# Designing a nanobody against a Bacillus cereus group M10 metallopeptidase

The target is a protein from the Bacillus cereus group that contains a peptidase M10 metallopeptidase domain. The sequence used here may cover only one domain of it.

Target sequence: MPSTREKVHLHLKVLENPGIPINNMVNAMSEVYSTAGFDVEIVSTETLNLPHLKDLDIGICTMGNVTDEQKELFENRNNVKVNELTVYFVRSTIPPTNGCAAHPSQKPGAVVTSVASVWTLGHEIGHVLGLRHVNNNEQLMTRNGTGNITNPPPDLSSSEIETMRNSQYTTPN

The site consists almost entirely of loops and offers a mixture of hydrophobic, polar and charged groups. The binder is a nanobody (VHH) of 112 residues, with three variable loops, CDR1, CDR2 and CDR3, carried on a framework.

Starting design: EVQLVESGGGLVQAGGSLRLSCVASGITIGNSSAAWYRQPPGNERDWVATILDDEPYYADSVKGRFTVSRDNAKNTLYLQMNSLEPEDTATYYCWDKDRAIWGQGTLVTVSS

Residues are numbered sequentially along each chain, without an antibody numbering scheme. All structures and binding effects described here are computed predictions, not experimental measurements.

In the starting model, the binder's Trp47, Leu52 and Tyr57 lie against the target's Pro95–Thr97 stretch, and its Asp53 hydrogen-bonds to target Asn98. Binder Trp95 and Trp102 rest on target Ile60, while binder Lys97 reaches target Cys61 and Gly99. Binder Asp98 engages target His133 and Arg143. Each trial mutates the running best, initially this design, and is compared with it.

## Trial 1: Pro56Leu

The mutation Pro56Leu is made in the binder's CDR2, and the modelled interface deteriorates. Pro56 has no consistent contact with the target, yet with leucine in its place the nanobody can no longer be positioned reliably.

Lost contacts at this residue cannot explain the result. Proline restricts backbone rotation, so it may help shape the loop that presents the neighbouring Tyr57. The starting design remains the running best.

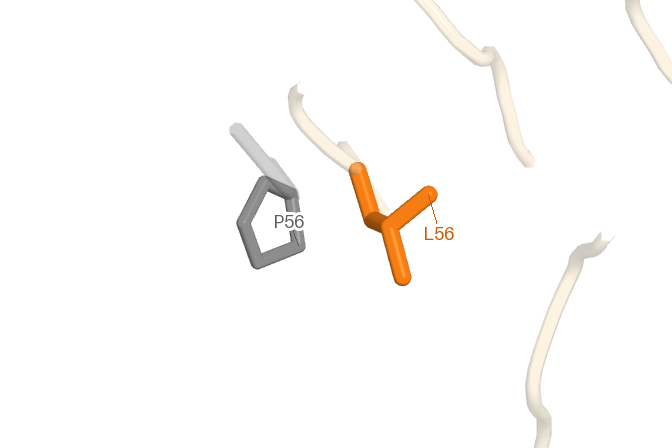
Pro56Leu is shown with no target residue near enough to draw, in the close-up colours of gray for the old side chain, orange for the new and blue for the target. These views use one predicted model apiece and draw its polar contacts as dashes; the text goes by what most predictions agree on, which may be fewer bonds.

## Trial 2: Asp53Tyr

With Asp53Tyr, also in CDR2, the modelled interface deteriorates. The aspartate hydrogen-bonds to target Asn98, whereas the tyrosine variant yields no dependable binding geometry.

The mutation removes a negative charge and introduces a bulky aromatic ring. Either change might matter, but an uncertain model cannot distinguish them. Asp53 is kept.

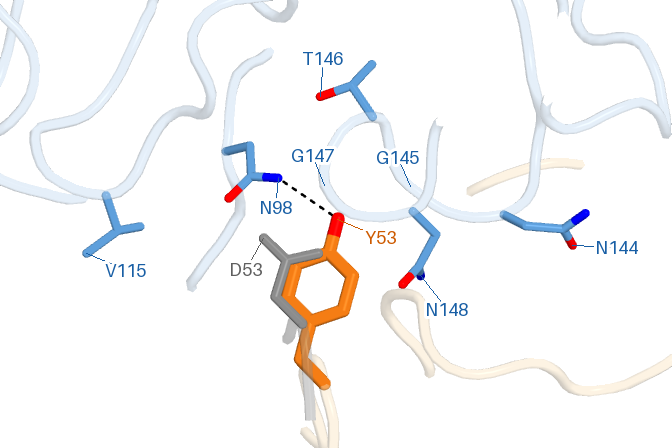
Asp53Tyr is shown with target Asn98, Val115 and the Asn144–Asn148 stretch.

## Trial 3: Ala100Glu

Ala100Glu, in CDR3, improves the modelled interface. Alanine only grazes target Thr62, while glutamate lies against it.

The longer side chain probably fills space that a methyl group cannot reach, and its polar end is compatible with a threonine neighbour. No salt bridge appears, so there is no direct evidence of a role for the charge. This variant becomes the running best.

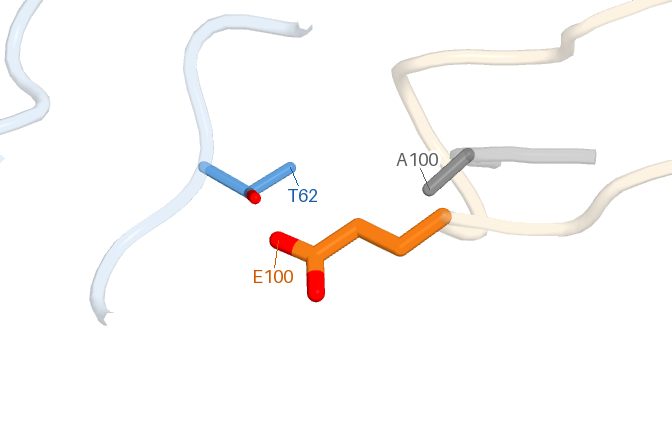
Ala100Glu is shown beside target Thr62.

## Trial 4: Ile27Leu, Asp98Ser and Arg99Glu

This trial combines Ile27Leu in CDR1 with Asp98Ser and Arg99Glu in CDR3, and the modelled interface deteriorates. Neither residue at binder position 27 holds a contact with the target. Ser98 gives up the aspartate's salt bridge to target Arg143, instead resting against that arginine and bonding to target His133 through its own backbone. Glu99 takes over the salt bridge, at a position where arginine had no lasting contact.

Elsewhere, binder Lys97 gains a hydrogen bond to the backbone of target Gly99 but leaves target Cys61, and binder Trp95 leaves target Thr62. This lost packing may outweigh the gains, although no single mutation can be blamed. The set is discarded.

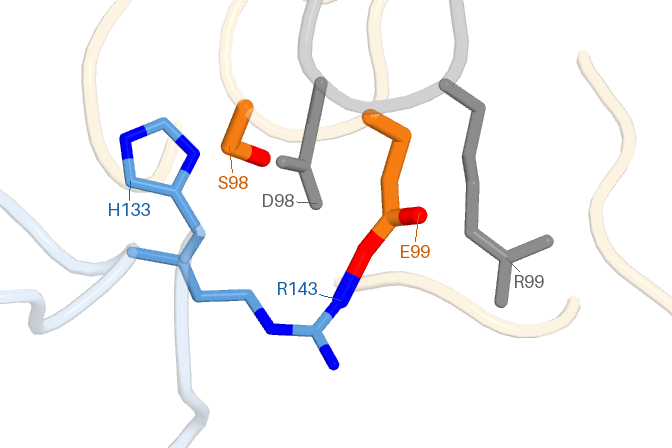
Asp98Ser and Arg99Glu are shown with target His133 and Arg143.

## Trial 5: Asn31Trp, Asp98Ser and Arg99Glu

When Asn31Trp in CDR1 accompanies Asp98Ser and Arg99Glu in CDR3, the modelled interface improves. Glu99 again forms the salt bridge to target Arg143. Ser98 again bonds to target His133 through its backbone and rests on Arg143, and now it also hydrogen-bonds to that arginine's backbone. The packing lost in trial 4 is preserved.

Replacing a positive residue with a negative one beside a target arginine makes electrostatic sense, but the same CDR3 pair occurs in trial 4, so its setting matters. Binder Asn31 only brushes target Asn144 and Asn148, and Trp31 makes no persistent contact, so any benefit from the tryptophan is probably indirect. All three mutations join Glu100 in the running best.

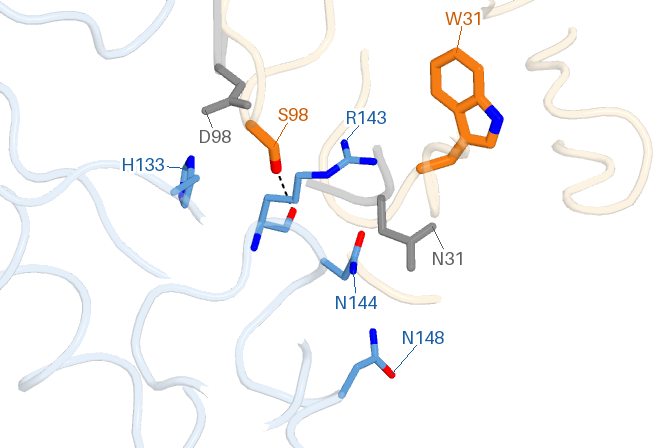
Asp98Ser and Asn31Trp are shown with target His133, Arg143, Asn144 and Asn148.

## Trial 6: Asp53Gln

The modelled interface deteriorates with the CDR2 mutation Asp53Gln. In the current model, the aspartate makes only marginal contact with target Asn98. Glutamine lies against that residue, hydrogen-bonds to it and also bonds to the backbone of target Val115.

The added contacts do not explain the outcome. Like tyrosine, glutamine is neutral and larger than aspartate, so charge or fit may matter more here than extra hydrogen bonds. Asp53 stays.

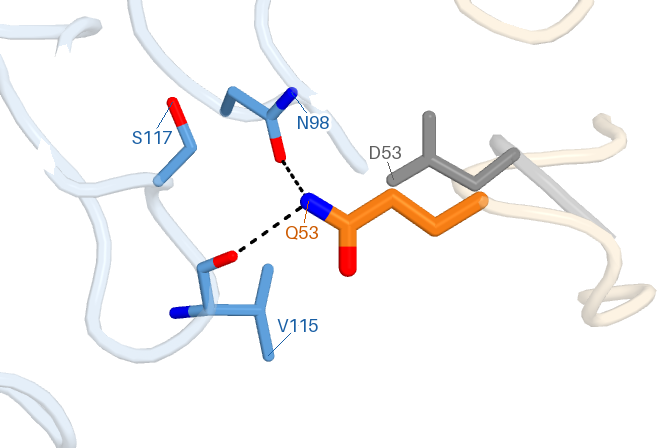
Asp53Gln is shown with target Asn98, Val115 and Ser117.

## Trial 7: Ile27Leu

Made alone in CDR1, Ile27Leu improves the modelled interface greatly. Ile27 by now rests against target Arg143, and leucine largely withdraws from it. The gains appear at neighbouring binder residues: Thr28 hydrogen-bonds to target Asn135, and Ile29 settles against target Asn135 and Asn136.

Isoleucine branches closer to the backbone than leucine does, so the exchange may let CDR1 adopt a better-fitting shape. The mutation is also part of the losing set in trial 4, where Trp31 is absent, which suggests that its value depends on the surrounding sequence. Leu27 is carried into the running best.

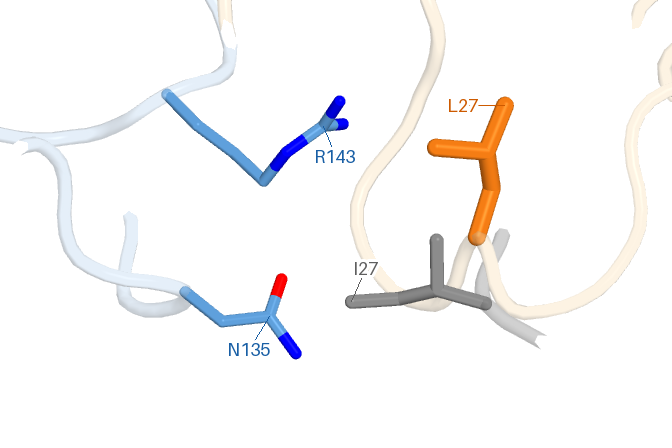
Ile27Leu is shown with target Asn135 and Arg143.

## Trial 8: Thr28Pro, Gly30Arg and Glu99Asn

Thr28Pro and Gly30Arg in CDR1, together with Glu99Asn in CDR3, cause the modelled interface to deteriorate sharply. Pro28 loses the threonine's hydrogen bond to target Asn135. Arg30 reaches target Asn144 and Asn148 but lacks the backbone bond that glycine makes to target Arg143. Asn99 offers that arginine a hydrogen bond in place of a salt bridge.

Binder Ile29 also lifts away from target Asn135–Asn137. Adding a proline and removing a glycine both restrict the backbone and could distort CDR1, though their effects cannot be separated from the lost charge. None is retained.

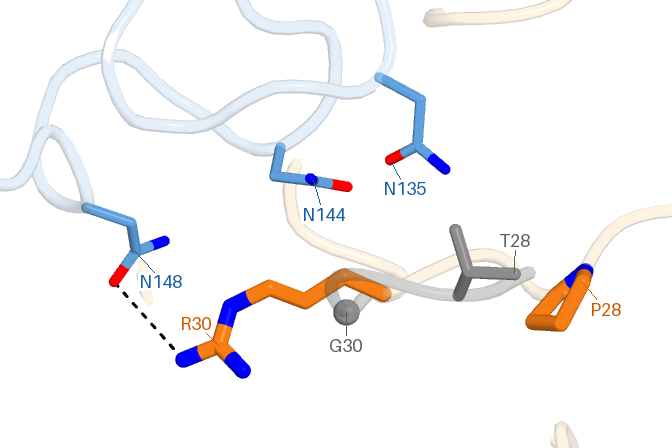
Gly30Arg and Thr28Pro are shown with target Asn135, Asn144 and Asn148.

## Trial 9: Ile29Phe

Under Ile29Phe, in CDR1, the modelled interface deteriorates. Isoleucine nestles among target Asn135, Asn136, Asn137, Arg143 and Asn144, with its backbone bonded to Asn144. Phenylalanine merely skims Asn135 and Asn144, and binder Trp31 and Ser32 lose their backbone bonds to Asn144.

The rigid ring seems to fit this space poorly, displacing the adjacent backbone. The running best keeps Ile29.

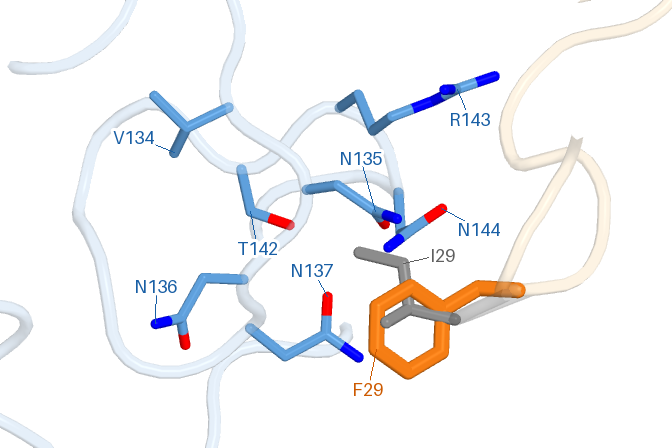
Ile29Phe is shown with target Val134–Asn137 and Thr142–Asn144.

## Trial 10: Ile29Ser

At the same CDR1 position, Ile29Ser makes the modelled interface deteriorate. Serine hydrogen-bonds to target Asn135 and Asn144, but isoleucine's broad packing disappears. The backbone bonds from binder Trp31 and Ser32 to target Asn144 are again lost.

Since both a larger and a smaller residue fare worse, shape is the likely requirement. Even among polar neighbours, a well-fitting aliphatic side chain can serve better than a hydroxyl. Ile29 remains.

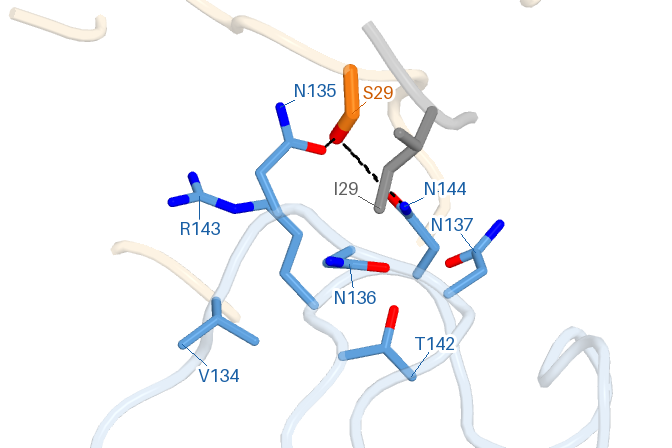
Ile29Ser is shown with target Val134–Asn137 and Thr142–Asn144.

## Trial 11: Leu27Ile, Trp95Phe and Lys97Asn

The modelled interface deteriorates severely when Leu27Ile in CDR1 is combined with Trp95Phe and Lys97Asn in CDR3. Ile27 returns to target Arg143, while binder Thr28 and Ile29 lose the contacts gained in trial 7. Phe95 still covers target Ile60 but, unlike tryptophan, misses target Thr62. Asn97 scarcely reaches target Ile60 and Cys61, whereas lysine lies against Cys61.

Reversing trial 7 could account for much of the loss, so the cost of the smaller CDR3 side chains is uncertain. The running best is unchanged.

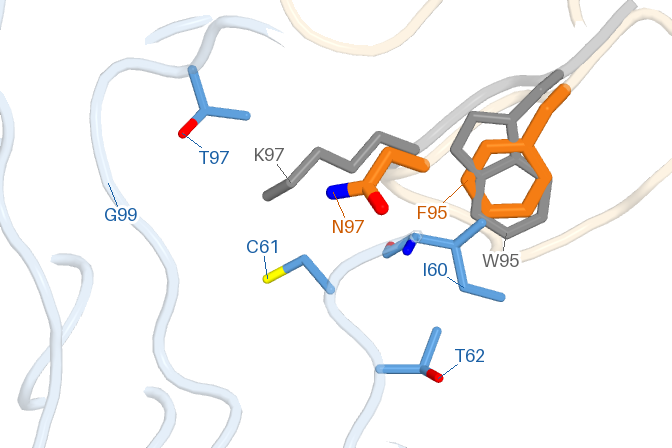
Lys97Asn and Trp95Phe are shown with target Ile60–Thr62, Thr97 and Gly99.

## Trial 12: Leu27Asp, Glu99Gln and Glu100Gln

With Leu27Asp in CDR1 and Glu99Gln and Glu100Gln in CDR3, the modelled interface deteriorates markedly. Asp27 forms a salt bridge to target Arg143, while Gln99 trades its predecessor's salt bridge for a hydrogen bond and packing. Gln100 stays against target Thr62 and adds hydrogen bonds to it and to the backbone of target Cys61.

However, binder Thr28 and Ile29 lose their hold on target Asn135 and Asn136. Both isoleucine and aspartate at position 27 engage Arg143 more than leucine does, which may draw CDR1 out of place. The glutamines could also contribute, and all three mutations are dropped.

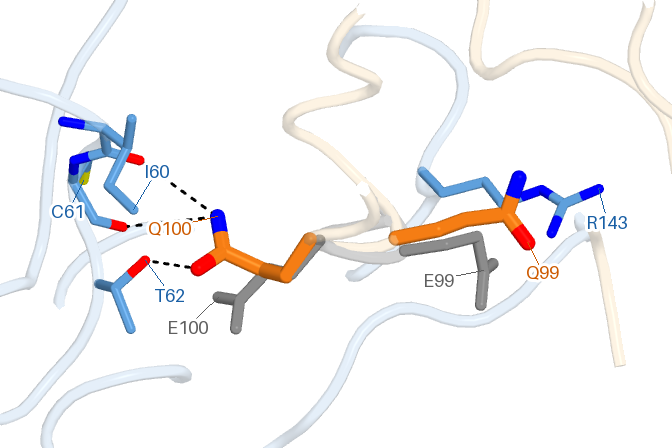
Glu100Gln and Glu99Gln are shown with target Ile60–Thr62 and Arg143.

## Trial 13: Tyr57Ser

Tyr57Ser, in CDR2, leaves the modelled interface essentially unchanged. Serine touches target Pro96, as tyrosine does, although binder Asp53 loses the hydrogen bond to target Asn98 that it makes in the running best.

Neither the aromatic ring nor that bond appears essential, perhaps because binder Trp47 and Leu52 also cover Pro96. With no clear gain, Tyr57 is kept.

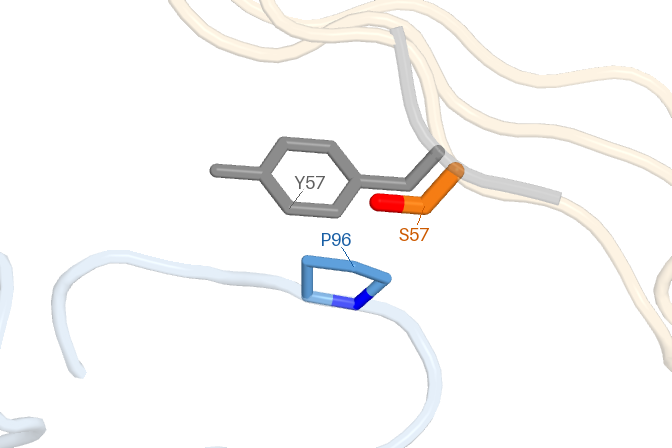
Tyr57Ser is shown beside target Pro96.

## Trial 14: Gly30Glu, Ser98Asp and Glu99Tyr

Combining Gly30Glu in CDR1 with Ser98Asp and Glu99Tyr in CDR3 makes the modelled interface deteriorate steeply. Glu30 loses glycine's backbone bond to target Arg143 and finds no replacement. Asp98 engages target His133 but lacks serine's contacts with Arg143, and Tyr99 leans on that arginine without the salt bridge.

Binder Trp31 gains packing against target Asn144, but binder Thr28 and Ile29 part from target Asn135 and Asn136. Every mutation removes an interaction with Arg143, a plausible shared cause that singles out none of them. The set is rejected.

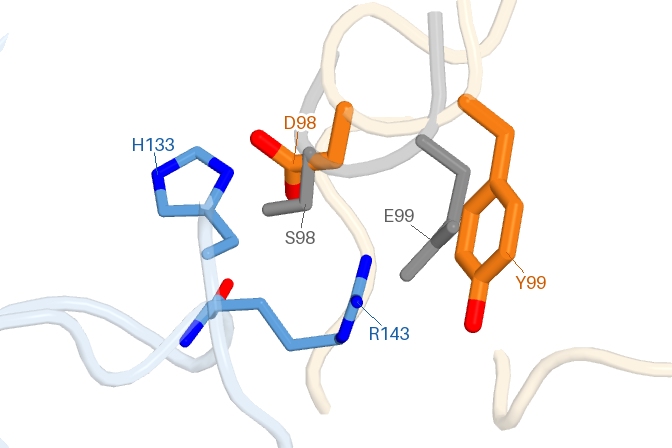
Ser98Asp and Glu99Tyr are shown with target His133 and Arg143.

## Trial 15: Asp53Ser

Asp53Ser is made in CDR2, and the modelled interface deteriorates greatly. Aspartate's hydrogen bond to target Asn98 gives way to a faint contact. In CDR1, binder Thr28 and Ile29 also lose their contacts with target Asn135 and Asn136.

The Asn98 bond alone is an unlikely explanation, since trial 13 loses it at little cost. Bulk is insufficient too, because serine is small. Tyrosine, glutamine and serine all lack the carboxylate, which may help organise the binder's loops, although the contacts do not show how. Asp53 is retained.

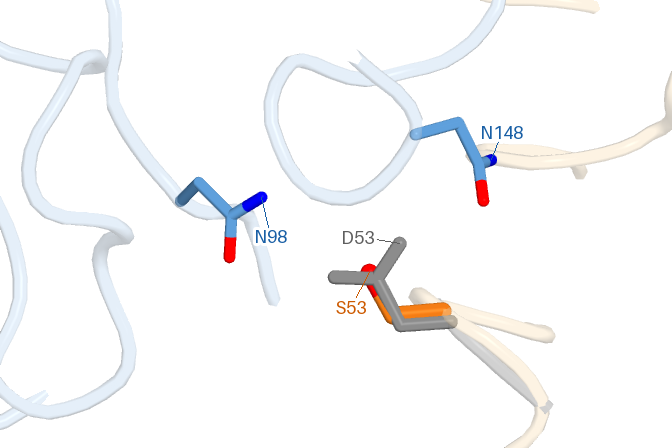
Asp53Ser is shown with target Asn98 and Asn148.

## Trial 16: Ser32Gly, Leu52Ile and Tyr57Asp

Ser32Gly in CDR1 is made with Leu52Ile and Tyr57Asp in CDR2, and the modelled interface deteriorates drastically. In the running best, Ser32 packs against and hydrogen-bonds to target Asn144, Leu52 covers target Pro96 and Thr97, and Tyr57 rests on Pro96. The variant has no trustworthy placement, so its contacts cannot be interpreted.

Glycine could loosen CDR1, isoleucine could alter the packing, and aspartate puts a charge near a nonpolar ring. These possibilities remain unresolved, and none of the mutations is kept.

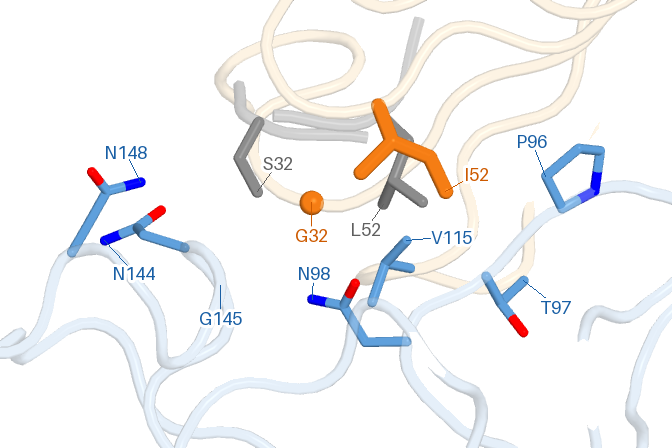
Leu52Ile and Ser32Gly are shown with target Pro96–Asn98, Val115, Asn144, Gly145 and Asn148.

## The final design

The best design overall comes from trial 7 and carries Ile27Leu, Asn31Trp, Asp98Ser, Arg99Glu and Ala100Glu. Its modelled interface is predicted with confidence and is greatly improved over the start.

Final sequence: EVQLVESGGGLVQAGGSLRLSCVASGLTIGWSSAAWYRQPPGNERDWVATILDDEPYYADSVKGRFTVSRDNAKNTLYLQMNSLEPEDTATYYCWDKSEEIWGQGTLVTVSS

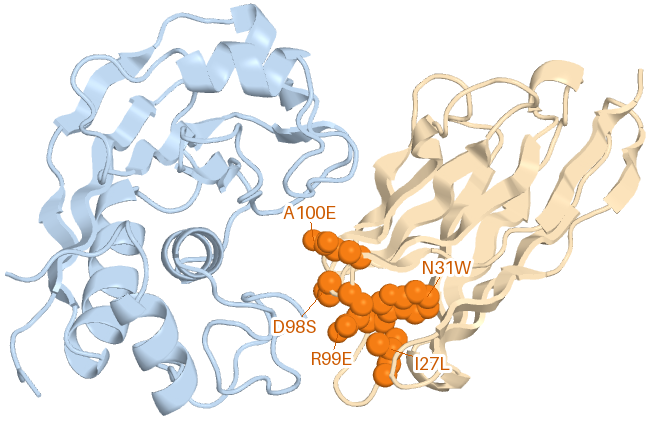
The final complex is shown with the target in pale blue, the binder in pale orange and the side chains that differ from the start as orange spheres.

## What this target wants from a binder

The predictions favor a CDR1 that fits closely against target Asn135–Asn137, Arg143 and Asn144. Binder Ile29 supplies a branched aliphatic side chain, Thr28 and Ser32 supply small polar ones, and the backbone from Ile29 to Ser32 provides hydrogen bonds. Leu27 appears to support this arrangement indirectly.

Around target Arg143, the favored design places acidic residues at binder positions 96 and 99, with a small serine at 98 that also meets target His133. The preferences at 98 and 99, like those for Thr28, Gly30, Trp31 and Ser32, rest on combined mutations and are less certain.

The target's Ile60–Thr62 patch is covered by the binder's aromatic Tyr37, Trp95 and Trp102 and its long Lys97 and Glu100. Target Ile94–Thr97 takes hydrophobic packing from binder Trp47 and Leu52, while binder position 57 accepts serine as well as tyrosine. In CDR2, the predictions also favor keeping Asp53 and Pro56.

The changes to avoid are a neutral residue at binder position 53, leucine at 56, an aromatic or small polar residue at 29, and combinations that strip interactions from target Arg143. Above all, the predictions favor keeping CDR1 seated on target Asn135 and Asn136, since new hydrogen bonds and salt bridges elsewhere repeatedly fail to make up for its displacement.